Student: Which surface of the target does this nanobody cover?

Tutor: It covers a patch of a Rhodobacterales ferredoxin where strands meet helices and loops, mixing hydrophobic side chains with polar and charged ones. The structures and binding outcomes we discuss all come from computation, not measurement.

Student: Here is the target: MFIIITDKPGEYSSELDANVQPVESWKYIFYGKQQATFTIGEVTSEDARIKIIDAQDASCVNSVPSKFFGDFSDIEAARAEINELIHFSDIDARLEKV

And here is the starting binder: QVQLVESGGGLVQAGGSLRLSCAASRRSGRIYTMAWFRQAPGKEREFVAKINLWTGYPTYGDSVKGRFTISRDNAEYLVYLQMDSLKPEDTAVYYCAADHDFFAPESEESYKYWGQGTQVTVSS

Co-folded model of the target and the binder:
Amino acid sequence: MFIIITDKPGEYSSELDANVQPVESWKYIFYGKQQATFTIGEVTSEDARIKIIDAQDASCVNSVPSKFFGDFSDIEAARAEINELIHFSDIDARLEKV
Amino acid sequence: QVQLVESGGGLVQAGGSLRLSCAASRRSGRIYTMAWFRQAPGKEREFVAKINLWTGYPTYGDSVKGRFTISRDNAEYLVYLQMDSLKPEDTAVYYCAADHDFFAPESEESYKYWGQGTQVTVSS
């Protein structure tokens, strides 16, 4: 089972639980500027949680159950969802594999 | 396609609290951002707060930061706005908004779906 974790520079980062194994990451580039990083992770326990850490105040942490980040049966489904997330109605939006 | 229904508005004294709710129809898993805007009589709509339904990450307008809290229900397309330390200046119709954009900004033009609004009145 796979999930999608997001980091947004200047706003928040995501800290992975030991029960989530990172598989691949993609930079979202919008008009030449990185807007986010998406990481596909494999969940090894249903008890996995992701910590969302505020970029301006590291003591502001939101612990979120992994199920809120998706429930993808294979990596191709997770990749397809990343494409949906970036909403490409604009002409200069792309993904760069990390 | 997506319908939004607000509730929880009412009359409250300054310094008091209210909690607004917004329920979205469960037609599709493609709503990623929900927000609250407000409009006082004779004024333009003002951004209040937004939440990413995926990460739970909230963003607040400057006039409400520290007093209002946006949150989501764990299981559903249900968003709350907890309003504390209310002031007469917070009197407005509060609108729920939603969009497919994962990174929807803080401007009303960026939201496709809107609720009917709920009146909040703060008396001095």

How do they meet?

Tutor: I number each chain sequentially, without an antibody scheme. In the binder's CDR1 loop, Tyr32 meets helical residues of the target. In CDR2, Trp54 spans strand, helix and loop residues, while Thr55 and Tyr57 lie against the strands. CDR3 contributes Phe102 and Phe103, and framework residues Arg72 and Asn74 touch target Phe68. Each variant is compared with the template, the best design so far.

Student: What does the binder mutation F103L do?

Tutor: It ranks worse. Binder Phe103 rests against target strand residues Lys8, Tyr28, Ala36 and Phe38, and with leucine the binder has no reliable placement. Leucine is hydrophobic too, but probably cannot cover that patch as a flat ring does.

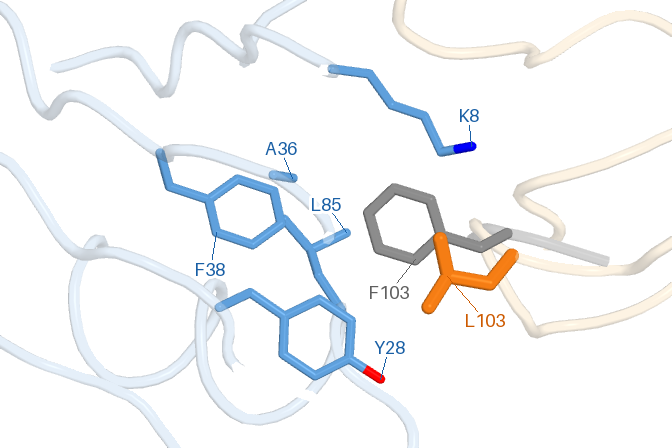
F103L overlaid on the template's pose near target Lys8, Tyr28 and Phe38, with the old side chain gray, the new one orange and target residues blue. Only one of the repeated predictions is pictured each time, with dashes for its possible hydrogen bonds; the discussion ignores those that don't recur across predictions.

Student: And Y32W, in CDR1?

Tutor: The predicted effect is negative. Binder Tyr32 hydrogen-bonds to target Glu81 and leans on target Leu85. No dependable complex emerges with tryptophan, so I can only infer that the bulkier ring, lacking a hydroxyl, fails to reproduce that pairing.

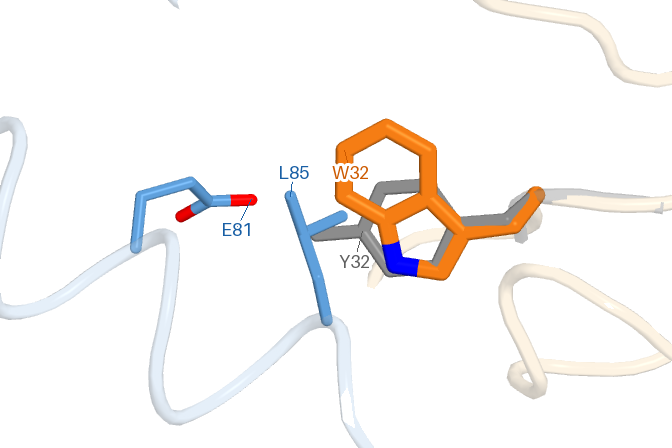
Y32W overlaid on the template's pose, beside target Glu81 and Leu85.

Student: What about Y57E together with D101N?

Tutor: This variant underperforms in silico. Binder Tyr57 touches target Glu11 and Tyr12, and hydrogen-bonds to the target's Asp54 and Glu11 backbone. Binder Asp101, in CDR3, only grazes target His87. The new contacts are uncertain. Glutamate might be repelled by those two acidic target residues, but the mutations' effects cannot be separated.

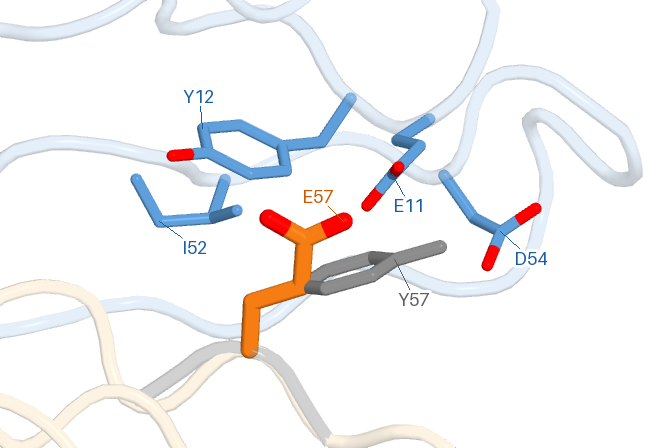
Y57E on the template's pose, with target Glu11, Tyr12 and Asp54.

Student: How does W54L fare?

Tutor: It is predicted to bind more weakly. Binder Trp54 hydrogen-bonds to the backbone of target Ile4 and contacts target Ile4, Phe69, Gly70, Phe72 and Glu81. Leucine has neither the ring NH nor the broad surface, which may be why the variant finds no convincing fit.

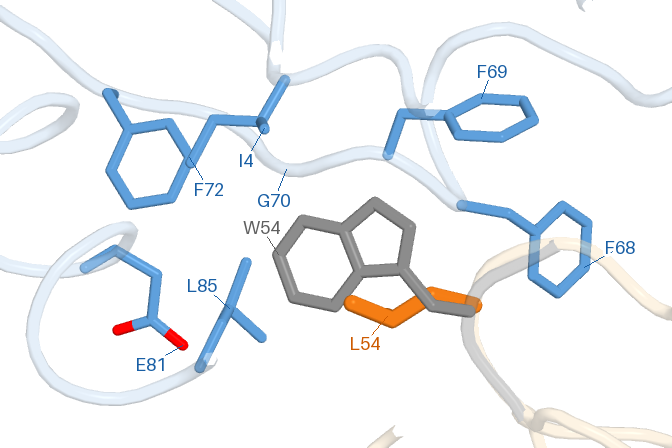
W54L on the template's pose, among target Ile4, Phe69, Gly70 and Phe72.

Student: And next door, T55I?

Tutor: It ranks worse. Binder Thr55 sits against target Tyr12, whereas isoleucine's contacts cannot be assigned with confidence. The mutation replaces a hydroxyl with hydrocarbon, so this spot may prefer a polar group.

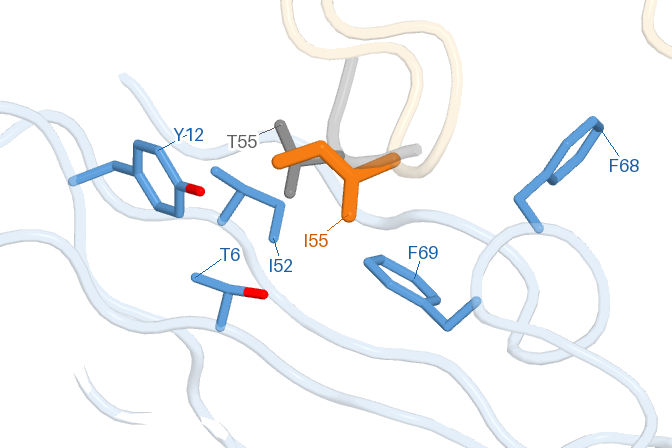
T55I with target Tyr12, Ile52 and Phe69.

Student: What happens with D101N and F103Y together?

Tutor: Their predicted effect is negative. The template has binder Asp101 brushing target His87 and binder Phe103 on the strand patch, while the variant's placement is unresolved. An added hydroxyl could be awkward to bury near target Ala36 and Phe38, though either mutation could be responsible.

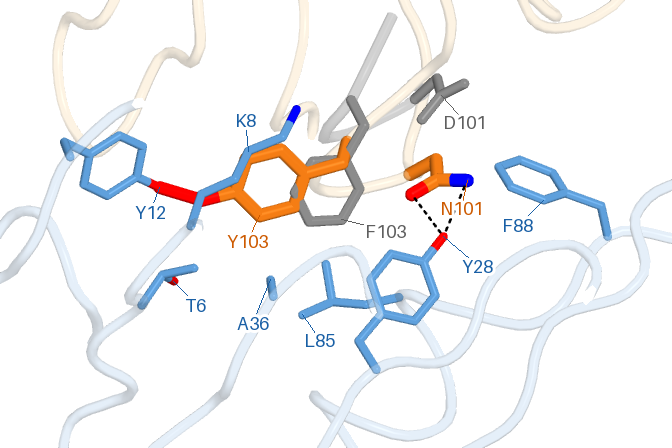
F103Y and D101N with target Lys8, Tyr28, Ala36 and Leu85.

Student: What does a positive charge do, with Y57R?

Tutor: That variant underperforms in silico. Arginine might seem a natural partner for target Glu11 and Asp54, but no trustworthy arrangement appears. Perhaps the binder's ring lying against target Glu11 and Tyr12 matters more than complementary charge.

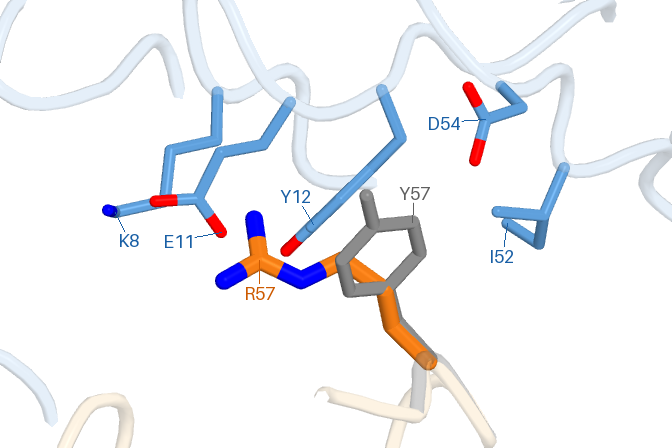
Y57R overlaid on the template's pose, near target Glu11, Tyr12 and Asp54.

Student: How about W54F with T55Y?

Tutor: The pair ranks worse. Phenylalanine cannot make binder Trp54's hydrogen bond to target Ile4, and tyrosine puts a large ring where binder Thr55 meets target Tyr12. Either could disturb CDR2, and the modelled complex is too uncertain to say more.

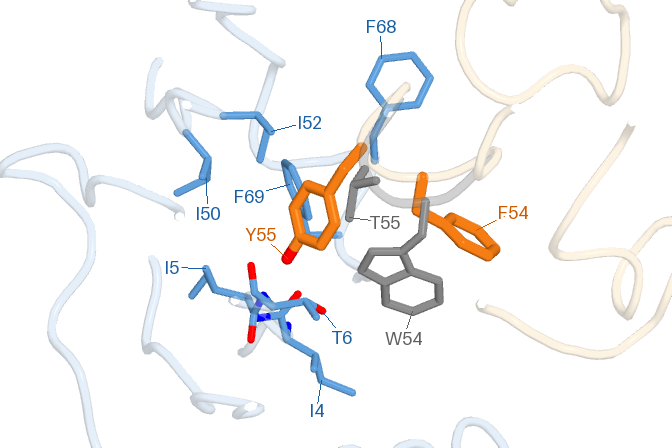
W54F and T55Y on the template's pose, with target Ile4, Ile52 and Phe69.

Student: And T55S?

Tutor: Weaker binding is predicted. Serine keeps the hydroxyl but drops a methyl group, plausibly giving up some of binder Thr55's contact with target Tyr12. Its own contacts remain undefined.

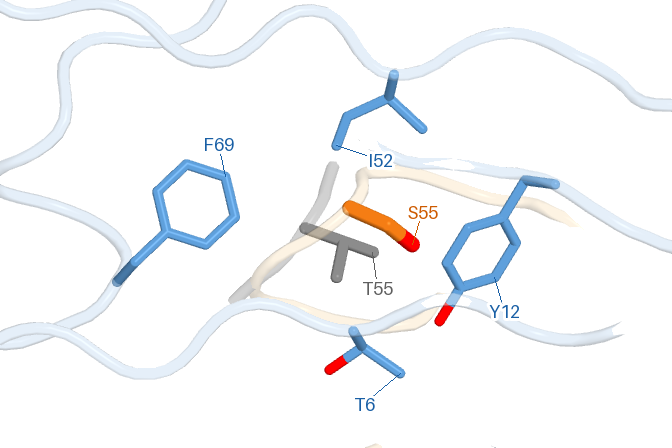
T55S beside target Thr6, Tyr12, Ile52 and Phe69.

Student: Back in CDR3, how does F103I fare?

Tutor: It underperforms in silico. The mutation removes the binder ring that covers target Lys8, Tyr28, Ala36 and Phe38, and where isoleucine would sit is unclear. Together with the leucine result, this suggests that a branched aliphatic side chain is a poor substitute for a flat ring on these strands.

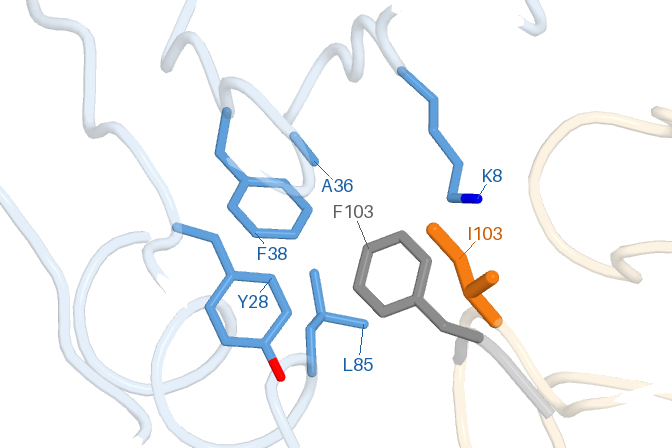
F103I overlaid on the template's pose, with target Lys8, Tyr28, Ala36 and Phe38.

Student: What about T55N?

Tutor: It ranks better and becomes the template. Binder Asn55 still touches target Tyr12, now hydrogen-bonds to it, and also reaches target Ile52 and Phe69. Binder Tyr57 gains contact with target Ile52 too. The amide seems to offer polarity at a useful distance, since serine and threonine are shorter and isoleucine's side chain cannot hydrogen-bond.

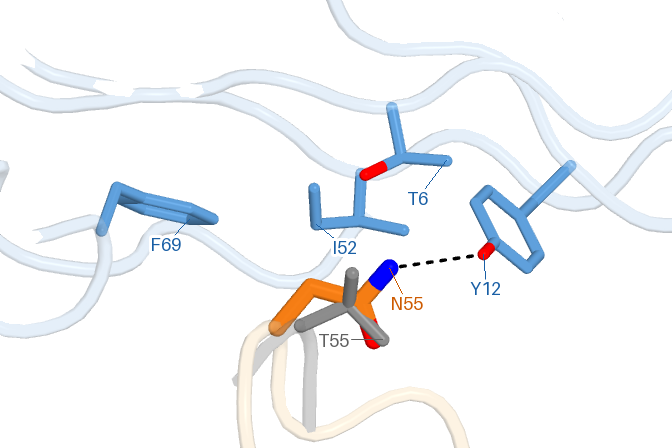
T55N with target Thr6, Tyr12, Ile52 and Phe69.

Student: What do R30N and W54V do together?

Tutor: They rank far worse. In the template, CDR1's Arg30 forms a salt bridge with target Glu81, and binder Trp54 lies against target Ile4, Phe69, Gly70 and Phe72. Asparagine removes the charge, while valine removes the ring and its hydrogen bond. No credible placement remains, and either loss might account for that.

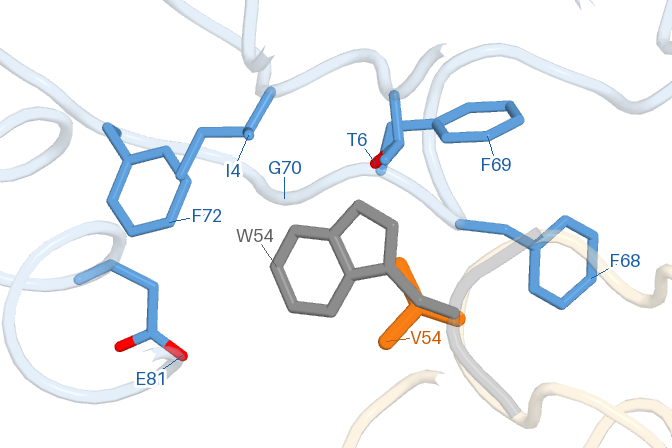
W54V on the template's pose, among target Ile4, Phe69, Gly70 and Phe72.

Student: And Y57F with F102L?

Tutor: This variant outperforms the template in silico, so both mutations are carried forward. Binder Phe57 stays against target Glu11, Tyr12 and Asp54, but loses tyrosine's hydrogen bonds and the contact with target Ile52. Binder Leu102 gives up phenylalanine's contact with target Thr6, keeps target Leu85, and adds a hydrogen bond between their backbones. Because that bond involves no side chain, it suggests the loop settles differently.

Elsewhere, binder Asn52 gains a hydrogen bond to target Tyr12 and binder Trp54 reaches target Leu85, although binder Glu106 approaches the like-charged target Glu11. Neither mutation can take the credit alone.

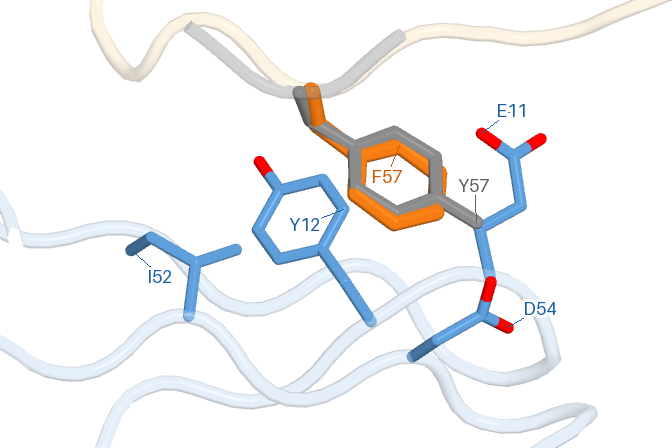
Y57F with target Glu11, Tyr12, Ile52 and Asp54.

Student: What about N55S with the reversal L102F?

Tutor: The predicted effect is strongly negative. Serine probably cannot match binder Asn55's reach to target Tyr12, Ile52 and Phe69, and restoring phenylalanine may disturb the backbone bond to target Leu85. Without a reliable structure, both remain guesses.

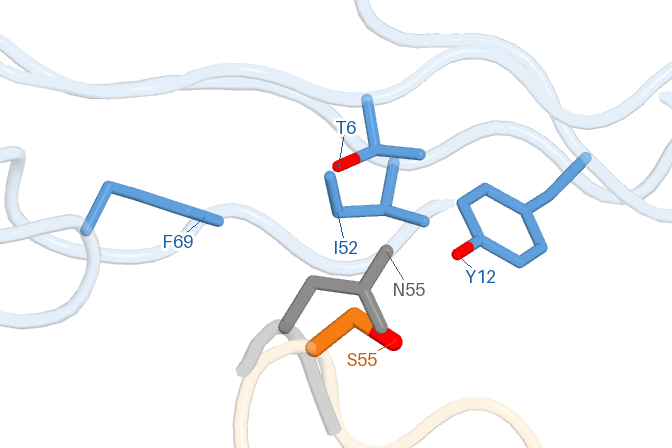
N55S near target Tyr12, Ile52 and Phe69.

Student: How does W54Y do?

Tutor: It is predicted to bind much more weakly. Binder Trp54 now touches target Ile4, Phe69 and Leu85, and retains its bond to the Ile4 backbone. Tyrosine is aromatic and can donate a hydrogen bond, yet yields no settled placement. The size of tryptophan's ring and the position of its donor probably both matter.

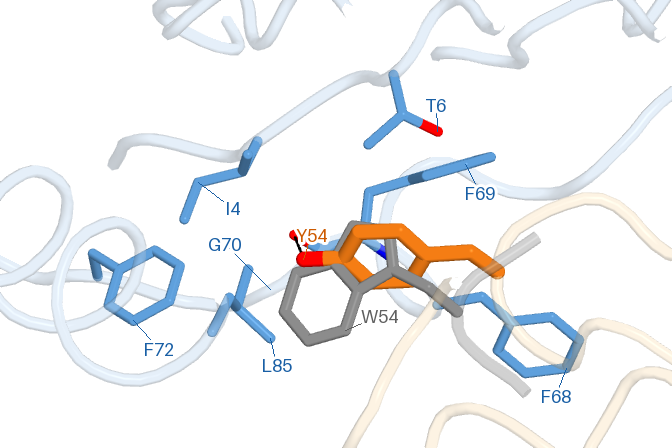
W54Y among target Ile4, Phe69 and Leu85.

Student: And N55Y plus D101R?

Tutor: That combination underperforms by a wide margin in silico. It replaces the binder amide bonded to target Tyr12, along with binder Asp101, which here just skims target Tyr28 and Leu85. Both replacements are much larger, so crowding is plausible, but their contacts are unknown.

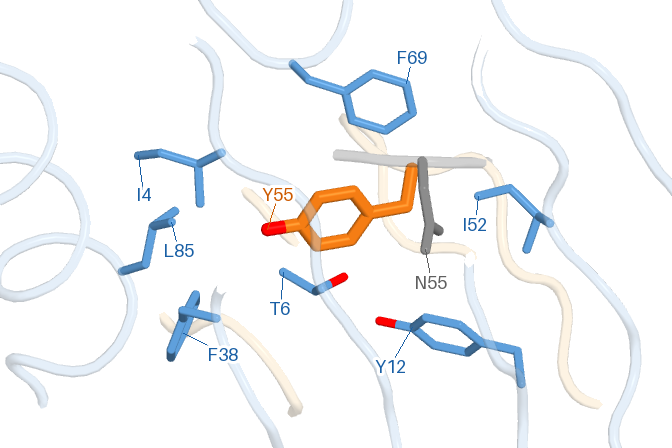
N55Y overlaid on the template's pose, with target Tyr12, Ile52 and Phe69.

Student: What does D101N do by itself?

Tutor: It is predicted to bind more tightly, and it joins the template. Where aspartate hardly engages, binder Asn101 hydrogen-bonds to target Tyr28 and to the backbone of target Ile86, and also rests against Ile86. Asparagine is about the same size, but is neutral and can donate hydrogen bonds, which likely suits this site. The earlier pairs containing D101N may have suffered from their other mutation, though their template also differs.

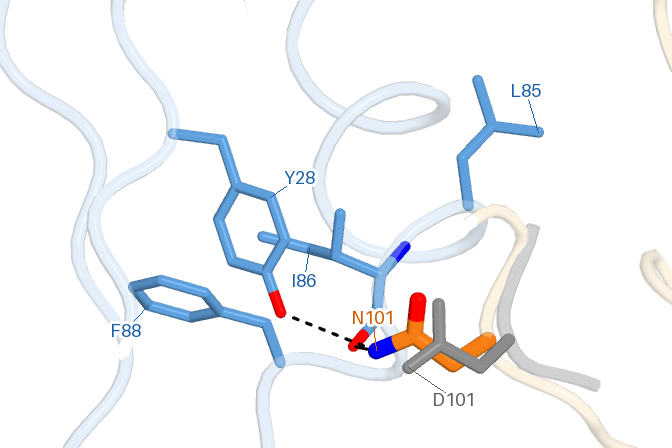
D101N with target Tyr28, Leu85, Ile86 and Phe88.

Student: What about F57I?

Tutor: It ranks far worse. Binder Phe57 lies across target Glu11, Tyr12 and Asp54, and with isoleucine the binder cannot be placed with any assurance. I infer that the position needs a flat ring, and that hydrophobicity alone is insufficient.

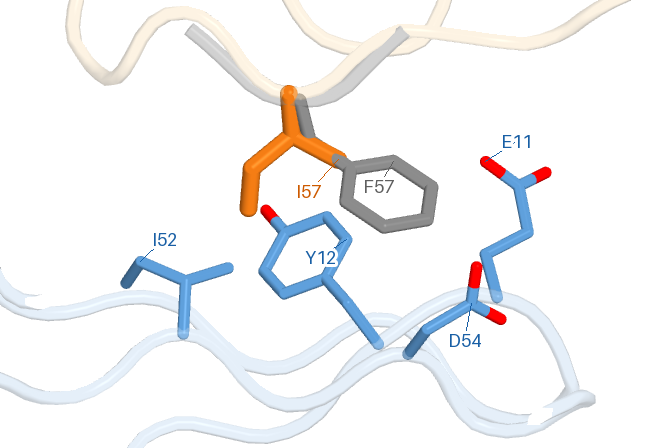
F57I on the template's pose, beside target Glu11, Tyr12 and Asp54.

Student: And T33I, in CDR1?

Tutor: The predicted effect is about neutral, so the template keeps Thr33. Neither side chain makes lasting contact with the target. A salt bridge appears between binder Lys50 and target Glu11, but brings no clear gain, and the contacts do not explain why.

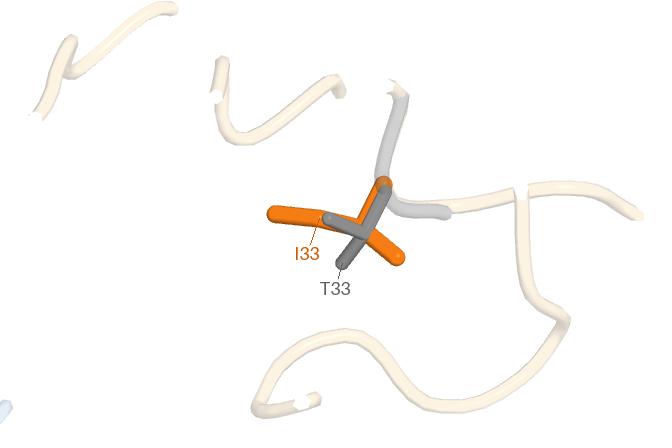
T33I, with no target residue close enough to be drawn.

Student: Which design ranks best overall?

Tutor: The one carrying T55N, Y57F, D101N and F102L: QVQLVESGGGLVQAGGSLRLSCAASRRSGRIYTMAWFRQAPGKEREFVAKINLWNGFPTYGDSVKGRFTISRDNAEYLVYLQMDSLKPEDTAVYYCAADHNLFAPESEESYKYWGQGTQVTVSS

It ranks far better than the start, with moderate confidence in its predicted interface.

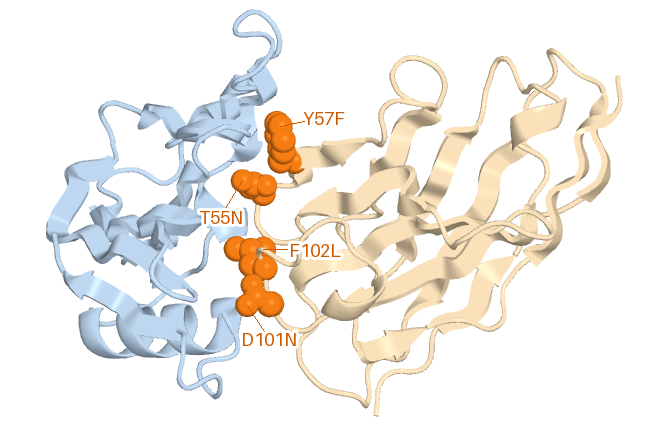
The whole final complex, with the target pale blue, the binder pale orange and the side chains that differ from the start as orange spheres.

Student: So what does this target want from a binder?

Tutor: The predictions favor three aromatic anchors on the binder. Trp54 bonds to the backbone of target Ile4 and touches target Phe69 and Leu85, Phe57 lies on target Glu11 and Tyr12, and Phe103 covers the strands around target Tyr28 and Phe38.

Beside these, they favor neutral amides: binder Asn55 for target Tyr12, and binder Asn101 for target Tyr28 and Ile86. On the helical side, binder Tyr32 and Arg30 offer target Glu81 a hydroxyl and a positive charge, and binder Leu102 meets target Leu85, though the contributions of Arg30 and Leu102 are never isolated.

They argue against trading the binder's anchor rings for aliphatic or charged side chains, shrinking Trp54, enlarging Tyr32 to tryptophan, or putting a very short or purely hydrophobic side chain at position 55.